# A minibinder against a Verrucomicrobiota peroxiredoxin

The starting design was a 70-residue minibinder, modelled with two helices and their adjoining loops against a thioredoxin-dependent peroxiredoxin from Verrucomicrobiota. All structures and binding effects described here were computed, and none was measured at the bench.

Target sequence: MRLLNRLLILATFTAVTFSTLSAAYPTAPLAVGQSIPAANLRTDKGDAITLKSAIVKPTVLIFYRGGWCPYCNRQLSALATIEADILAAGFQLIALSPDVPAKLREKPAMEKTNYTLLSDSAMEAAQGFGIAFKVEDELVAKYKNSYKIDLEAASGSTHHLLPHPAVFIVDATGVIRFAHVNTDYKVRLEPEKILAAIKEVSAAK

Starting binder: GLLDFRFTDADGRRLQLRGAAEFEAEVAEMLRHKYGADIPIDATPSEAEPDDPEDAALVAWSEENVEPVD

The predicted pose of the binder on its target:
């Protein structure tokens, strides 16, 4: 009594798909009370640094479009005039842009600053803060051909992403305590309002 | 509006750059950073019009736009 059913051995190749769970980026700017995202950045020397490791103390965190932007140059020059007051309050000043490390200090306004400039050329920080937008291909071409502003050379990438100009204040634990974002790239939060925000954040402790 | 920024480099070449009047000081700083801290710069109204009025500020932020004066 032996029923020999020939079992077909199906060798199931279980393809382990490594799903890189790309956590969806926020579709709106991060708000007060939220934690800063993970982001891989580079120093002006090209060294790898994470956003979280850069936040060693309470931080005024600036997003700007790049050294090619005259509004950004004006803003960064103005921020240099209040850096001493920021430091005296126990804060640091960090400014992020899509510029590759080699371009971070190319313009006089950036060359003259002592505060930290970091490259967000992969746009991980700006996307993680929910403030990145895509520049349309036609506008990218207009910038290059009409204004001699090469956004791809500036970022070293073809992503065509820019941050909206923004000011965040982040505490030493990585929690956002102040946020100001403007979709008009010509508008920047004035230095005196940044100092006022530092006072409000300090008093709330 | 636009300004024509005219100056002379260290080799005696006459050069110009067109830039937004709104950013006169920043453009002059950029030119002095590249061509010499003490160069005289003559900034006069340009007859040129920007292709897009909102982009007038973006016109002259690259040194690639510096050209000889004829």
């Amino acid at each position: 009594m032996r029923l020999l059913n020939r079992l077909l051995i199906l060798a199931t190749f279980t393809a382990v798909t490594f799903s890189t769970l790309s956590a969806a980026y926020p579709t709106a700017p991060l708000a007060v009370g939220q934690s800063i995202p993970a982001a891989n950045l580079r120093t002006d020397k090209g060294d790898a640094i994470t956003l979280k490791s850069a936040i060693v103390k309470p931080t005024v965190l600036i997003f700007y479009r790049g050294g090619w932007c005259p509004y950004c140059n004006r803003q960064l020059s103005a921020l240099a005039t209040i850096e001493a007051d920021i430091l005296a309050a126990g804060f640091q000043l960090i400014a992020l842009s899509p510029d590759v490390p080699a371009k971070l200090r190319e313009k006089p306004a950036m060359e003259k600053t002592n505060y930290t400039l970091l490259s967000d050329s992969a746009m991980e920080a700006a996307q993680g803060f929910g403030i990145a937008f895509k520049v349309e291909d036609e506008l990218v071409a207009k910038y290059k051909n009409s204004y001699k502003i090469d956004l791809e050379a500036a970022s070293g990438s073809t992503h065509h992403l820019l941050p909206h100009p923004a000011v965040f204040i982040v505490d030493a634990t990585g929690v956002i305590r102040f946020a100001h974002v403007n979709t008009d790239y010509k508008v920047r939060l004035e230095p005196e309002k940044i100092l006022a925000a530092i006072k409000e954040v300090s008093a709330a402790k | 509006g636009l300004l024509d920024f005219r100056f002379t480099d260290a080799d005696g070449r006459r050069l110009q750059l067109r830039g937004a009047a709104e950013f006169e000081a920043e453009v002059a700083e950029m030119l002095r950073h590249k061509y010499g801290a003490d160069i005289p710069i003559d900034a006069t109204p340009s007859e040129a019009e920007p292709d897009d009025p909102e982009d007038a500020a973006l016109v002259a932020w690259s040194e690639e736009n510096v050209e000889p004066v004829d």

Just before the binder's first helix, F23 lay against target P70, Y71 and R74. Within that helix, E26 paired with target R74, while E29 and H33 met the target helix carrying P108, E111 and K112. From the binder's second helix, L58 sat among target P70, Y143, Y147 and I149, W61 covered the stretch around target W68, and D55 joined loop residue D52 in pairing with target K142. Each mutant was made from, and compared with, the best design up to that point, here called the working design.

1. In the M30Q mutant, the predicted bond with the target was about as strong as in the working design. The methionine, in the first helix, had only grazed target K107 and P108. Glutamine hydrogen-bonded to K107, and binder E54 picked up a contact with target K186. An exposed hydrogen bond competes with water, which may be why it bought nothing. M30 stayed.

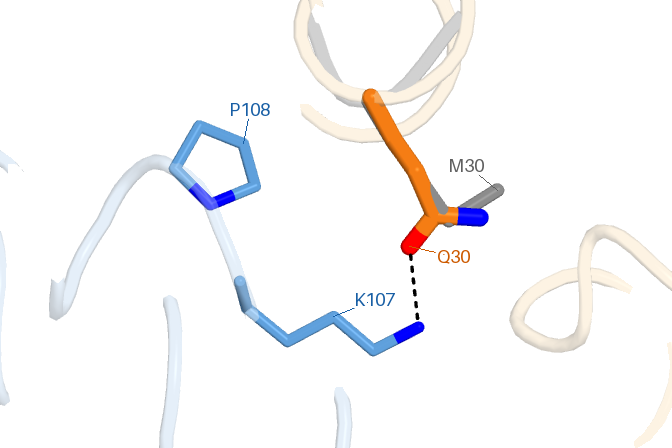
M30Q beside target K107 and P108, with the old side chain gray, the new one orange and the target's residues blue, as in all the close-ups. Throughout, dashed lines are the polar contacts of just the one model drawn; the text follows the consensus of the predictions, so the two can differ.

2. Computed binding strength for E22A seemed level with the working design. This loop residue hydrogen-bonded to target R74 through its backbone, which alanine did equally well. The glutamate side chain appeared dispensable, but with nothing gained, it was left in place.

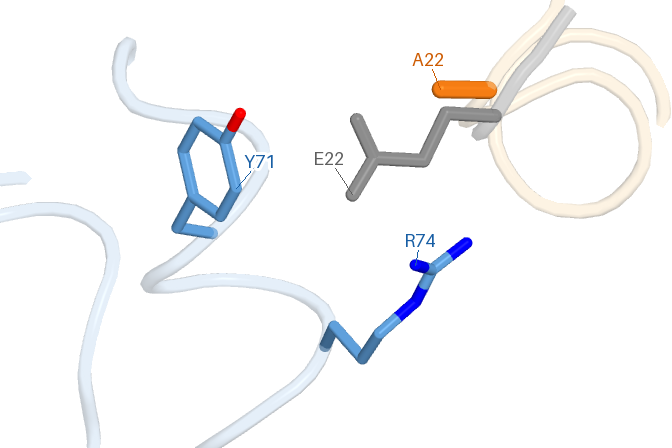
E22A with target Y71 and R74.

3. Relative to the working design, F23L weakened the modelled association. Leucine still reached target P70 and Y71 but lost the ring's contact with R74. Binder E22 came up against target Y71, while farther off, binder H33 stopped packing against target E111 and binder N65 lost its hydrogen bond to the target Y147 backbone. A flat aromatic face suits both proline and arginine, and leucine probably covered this patch less well.

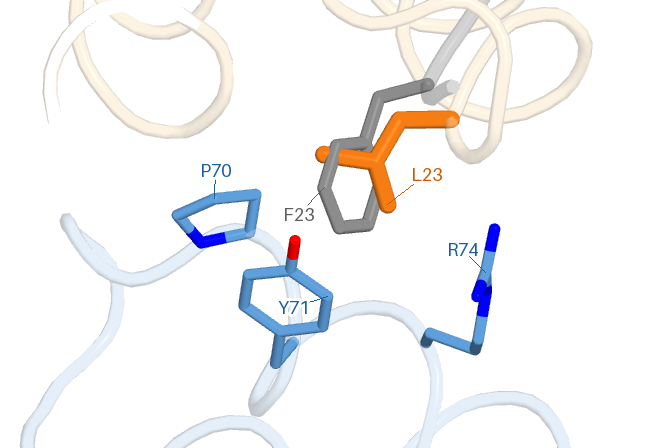
F23L with target P70, Y71 and R74.

4. In silico, F23H+N65D lowered affinity sharply, and the mutant could not be placed reliably on the target. Histidine put a smaller, more polar ring where phenylalanine had met target P70, Y71 and R74. Aspartate removed the side-chain hydrogen-bond donor of N65, a loop residue that had bonded to the target Y147 backbone and leaned on K148. Either change could have done the damage.

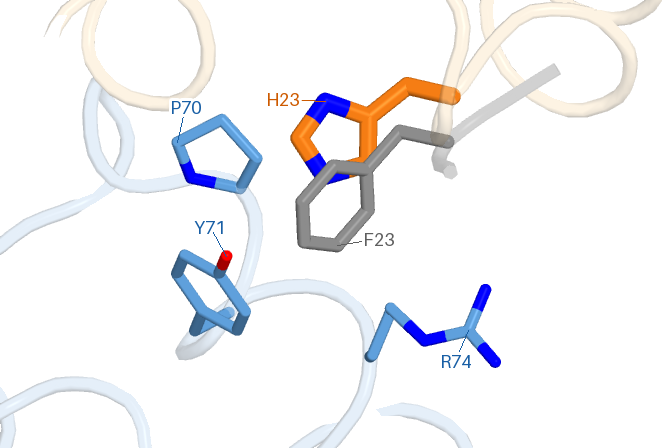
The F23H mutation with target P70, Y71 and R74.

5. The E22D mutant was predicted to bind much as the working design did. Aspartate kept the backbone hydrogen bond to target R74 and added a salt bridge to it. That arginine already had a partner in binder E26, so another acid may have had little to offer. The mutation was not kept.

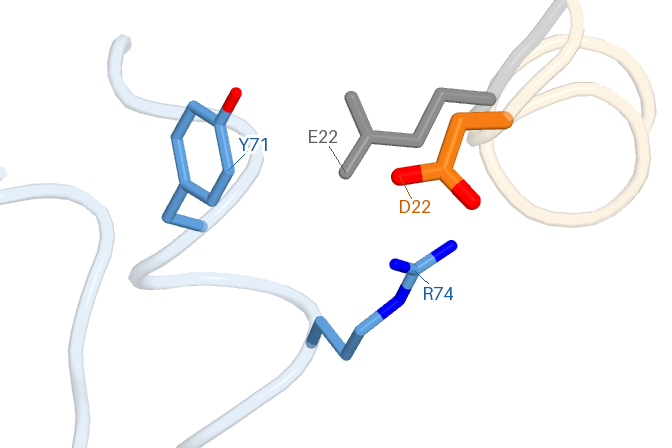
E22D with target Y71 and R74.

6. With E26W, the predicted bond was far weaker than in the working design, and no dependable bound arrangement emerged. The glutamate, in the first helix, had formed a salt bridge with target R74. Tryptophan removed the charge and added considerable bulk, though without a trustworthy structure any clash remained conjecture.

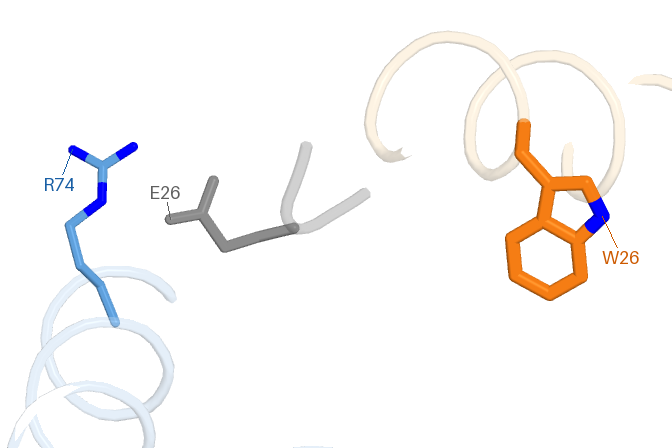
E26W laid onto the earlier design's pose, with target R74.

7. Predicted binding strength for D55A+V59K was higher than for the working design. Both positions, in the second helix, touched target Y147 before and after. Alanine gave up the aspartate's salt bridge to target K142 and hydrogen bond to Y147. Elsewhere, binder W61 gained contact with target K107, and binder A57 drew away from target Y71. Shedding a carboxylate that is costly to strip of water might have helped, as might laying lysine's long chain along the tyrosine, but the two effects could not be separated. The pair was carried forward.

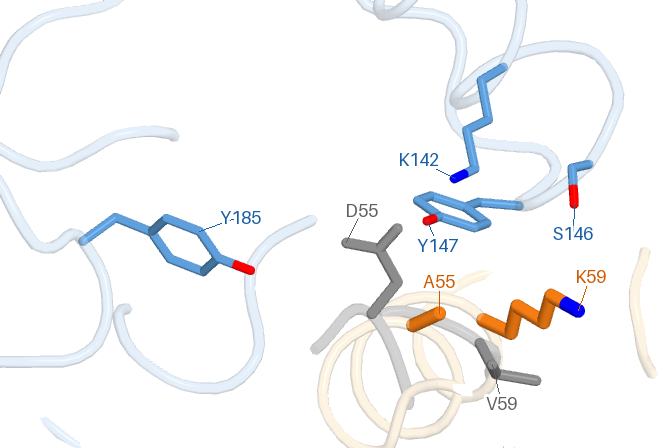
D55A+V59K with target K142, S146, Y147 and Y185.

8. E54I weakened the computed association relative to this new working design. The glutamate, in the second helix, now lay against target K186 and formed a salt bridge with it. Isoleucine kept the contact but not the charge pairing, suggesting that hydrophobic bulk was a poor substitute for an acid here.

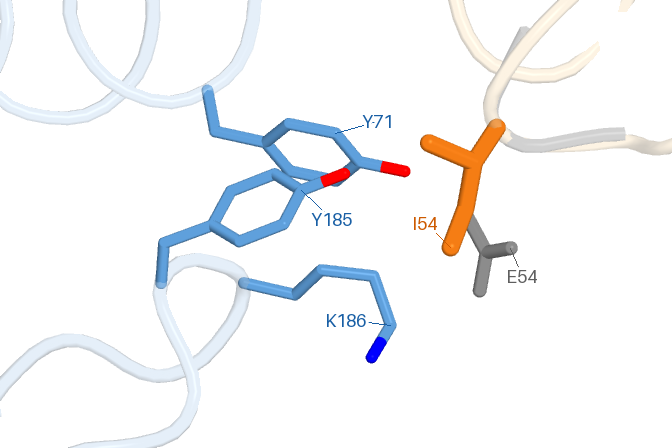
E54I with target Y71, Y185 and K186.

9. In the calculations, A57V raised affinity for the target. The alanine, in the second helix, had scarcely reached target P70 and Y71, whereas valine rested against both, plausibly filling a small hydrophobic gap. Nearby, binder D52 gained a salt bridge to target K142 and a hydrogen bond to Y147, and binder E54 bonded to target Y143. This mutant became the working design.

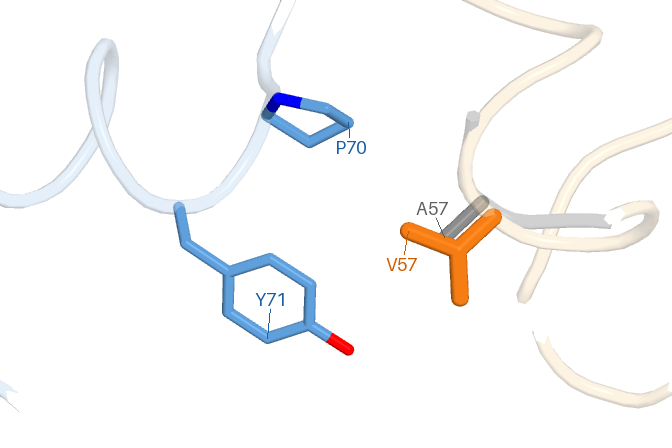
A57V with target P70 and Y71.

10. The H33K+K59V mutant was expected to bind far less avidly than the working design. Lysine 33 kept the histidine's contact with target P108, exchanged its hydrogen bond to E111 for a salt bridge, and bonded to the target E106 backbone. Valine 59 still touched target Y147. However, binder E54 no longer packed against target Y143, and binder S62 and E64 came away from target K148. The loosening around the second helix cast suspicion on K59V, without clearing H33K.

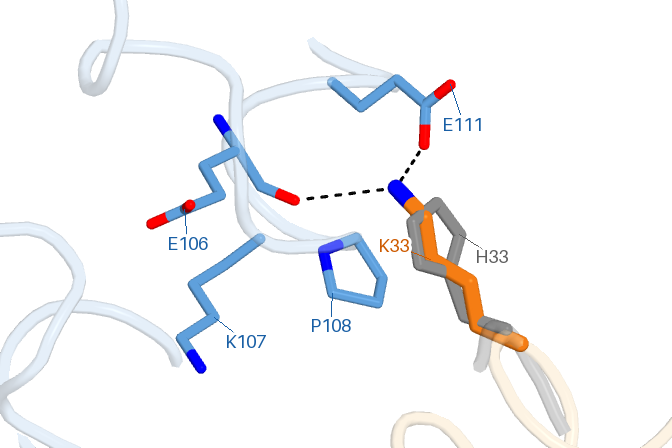
The H33K mutation with target E106, K107, P108 and E111.

11. In the E26S mutant, the modelled bond was weaker than in the working design. Serine, short and neutral, made no lasting contact with the target. The salt bridge to target R74 disappeared, along with the backbone hydrogen bond from binder E22 to that arginine. Since small and large replacements had both fared worse, the likely common cause was loss of the acid.

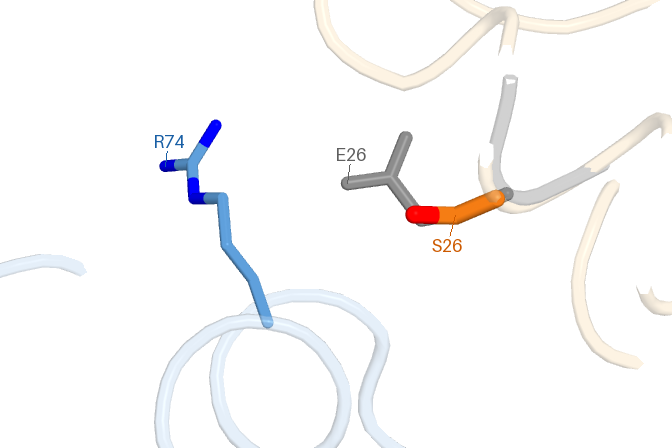
E26S with target R74.

12. Binding strength for F23V was predicted to be far lower than for the working design. Valine reached only target P70, abandoning Y71 and R74. Binder E22 lost a salt bridge it had by now formed with R74, and binder N65 again let go of the target Y147 backbone. New contacts, from binder E22 to target Y71, E26 to target R74 and W61 to the target G67 backbone, did not compensate. As with leucine, the side chain seemed unable to span the patch.

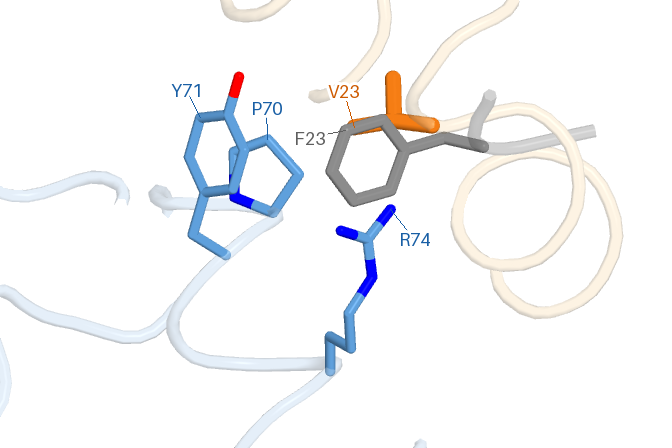
F23V with target P70, Y71 and R74.

13. Relative to the working design, E54S+L58V left the predicted association essentially unaltered. The glutamate had hydrogen-bonded to target Y143 and Y185 and lain against Y143 and Y147, while serine only brushed target Y185 and K186. Valine 58 kept the leucine's contacts with target P70, Y147 and I149 and traded Y143 for W68. Both mutations might have been neutral, or their effects might have cancelled. The pair was not adopted.

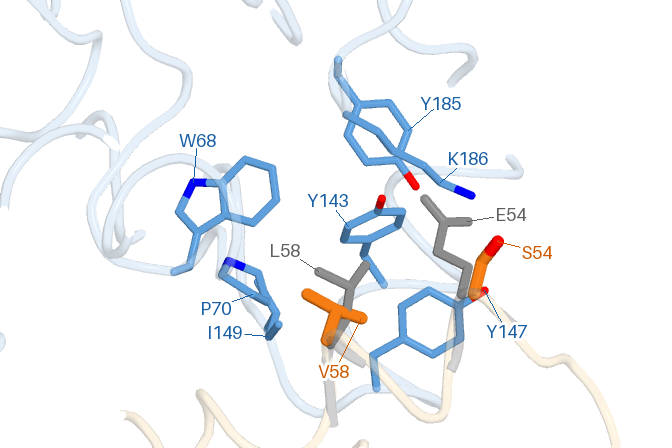
E54S+L58V with target W68, P70, Y143, Y147, I149, Y185 and K186.

14. In silico, D52E+A55R cut affinity steeply. Glutamate 52 preserved the aspartate's bonds to target K142 and Y147, and arginine 55 touched Y147 as alanine had, although binder E54 lost its hydrogen bond to target Y185. So small a shift hardly explained the drop. Arginine's positive charge near target K142, or crowding by the longer side chains, may have contributed.

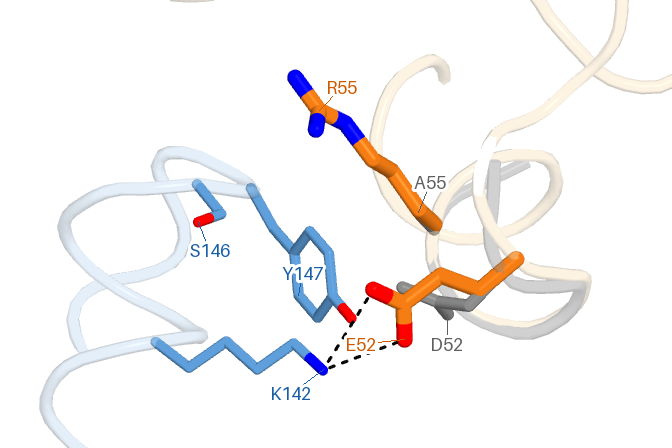
D52E+A55R with target K142, S146 and Y147.

15. The E64R mutant was predicted to bind much less avidly than the working design. Both side chains lay against target K148 from the loop after the second helix, and binder W61 even gained a hydrogen bond to the target G67 backbone. The likeliest explanation was electrostatic, since a negative charge beside a lysine had become a positive one.

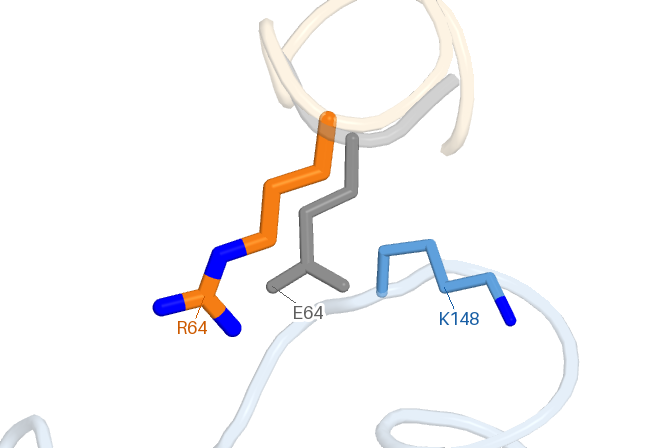
E64R with target K148.

16. With K59I, the computed bond was far weaker than in the working design. Isoleucine still met target Y147, and binder E54 gained contact with target Y185, so the contacts offered no explanation. This mutant did isolate position 59, however, and agreed with the earlier one containing K59V. Lysine's reach, charge or greater ease in a helix may have favored it over both β-branched residues.

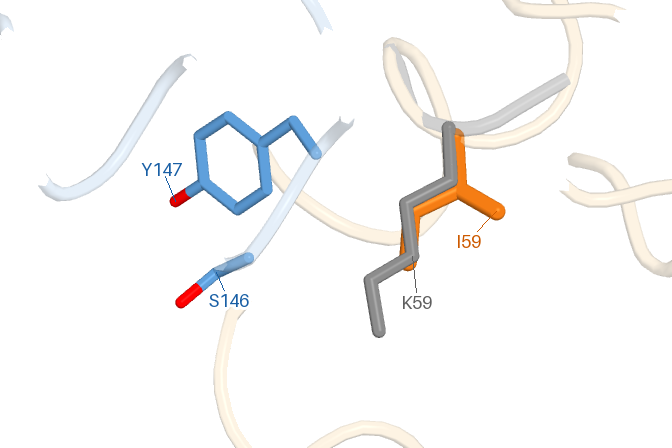
K59I with target S146 and Y147.

17. Predicted binding strength for L58V alone was higher than for the working design. Valine stayed against target P70, Y147 and I149 and gave up Y143. Perhaps the shorter side chain let the helix seat more comfortably, though the contacts did not establish this. The gain implied that E54S had offset a benefit in mutant 13. L58V was carried forward.

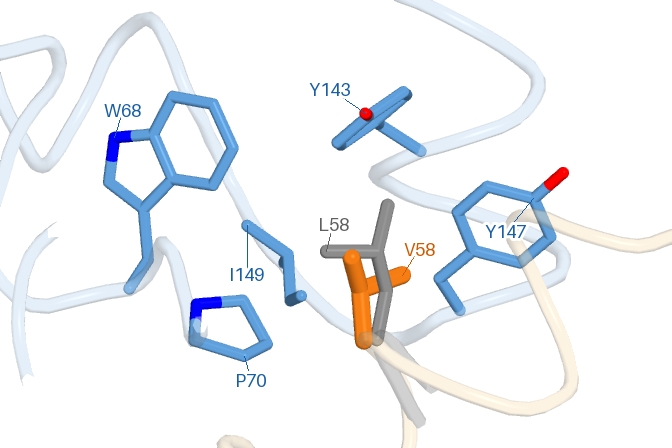
L58V with target W68, P70, Y143, Y147 and I149.

18. Relative to the working design, D52F greatly weakened the modelled association. Phenylalanine could reproduce neither the aspartate's salt bridge to target K142 nor its hydrogen bond to Y147, and found no stable contact of its own. Binder E54 shifted its packing from target Y147 to Y185, and binder M30 lost target P108. This loop position appeared to need a polar partner for the lysine and tyrosine.

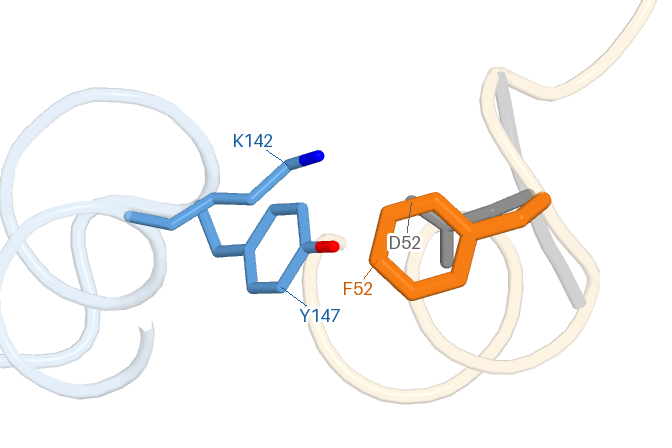
D52F with target K142 and Y147.

The best design overall was mutant 17, carrying D55A+A57V+L58V+V59K, all in the second helix. It was predicted to bind far better than the starting design, with a confidently modelled interface.

Final binder: GLLDFRFTDADGRRLQLRGAAEFEAEVAEMLRHKYGADIPIDATPSEAEPDDPEAAVVKAWSEENVEPVD

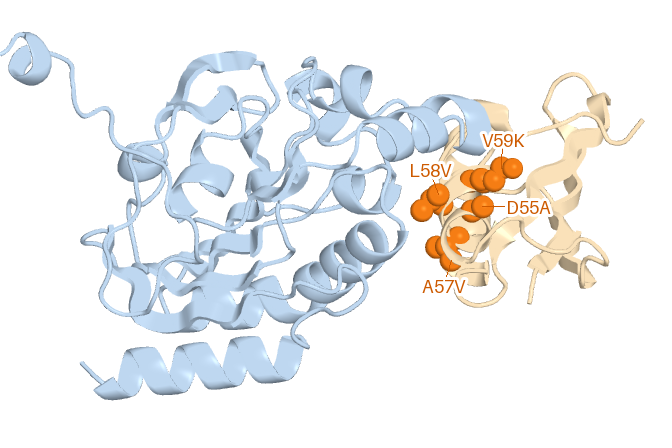
The whole final complex, with the target pale blue, the binder pale orange and the side chains that differ from the start as orange spheres.

Taken together, the predictions favored a hydrophobic center with suitably charged edges. The center called for phenylalanine at binder position 23, spanning target P70, Y71 and R74, and compact valines at 57 and 58, covering target P70, Y71, Y147 and I149 between them. Beside target Y147, lysine was preferred at 59, and alanine at 55 did well in its company. Binder W61 lay against target W68 and P70 in the final model but was never varied.

At the edges, the predictions favored acids facing the target's basic residues: binder E26 for R74, D52 for K142, E64 for K148, and E54, which finally paired with target R65 and bonded to Y143. Binder positions 22 and 30 tolerated the substitutions tried, and extra polar bonds there brought no predicted gain. The changes to avoid were smaller aliphatic residues at 23, β-branching at 59, neutral replacements for those acids, and a positive charge facing target K148.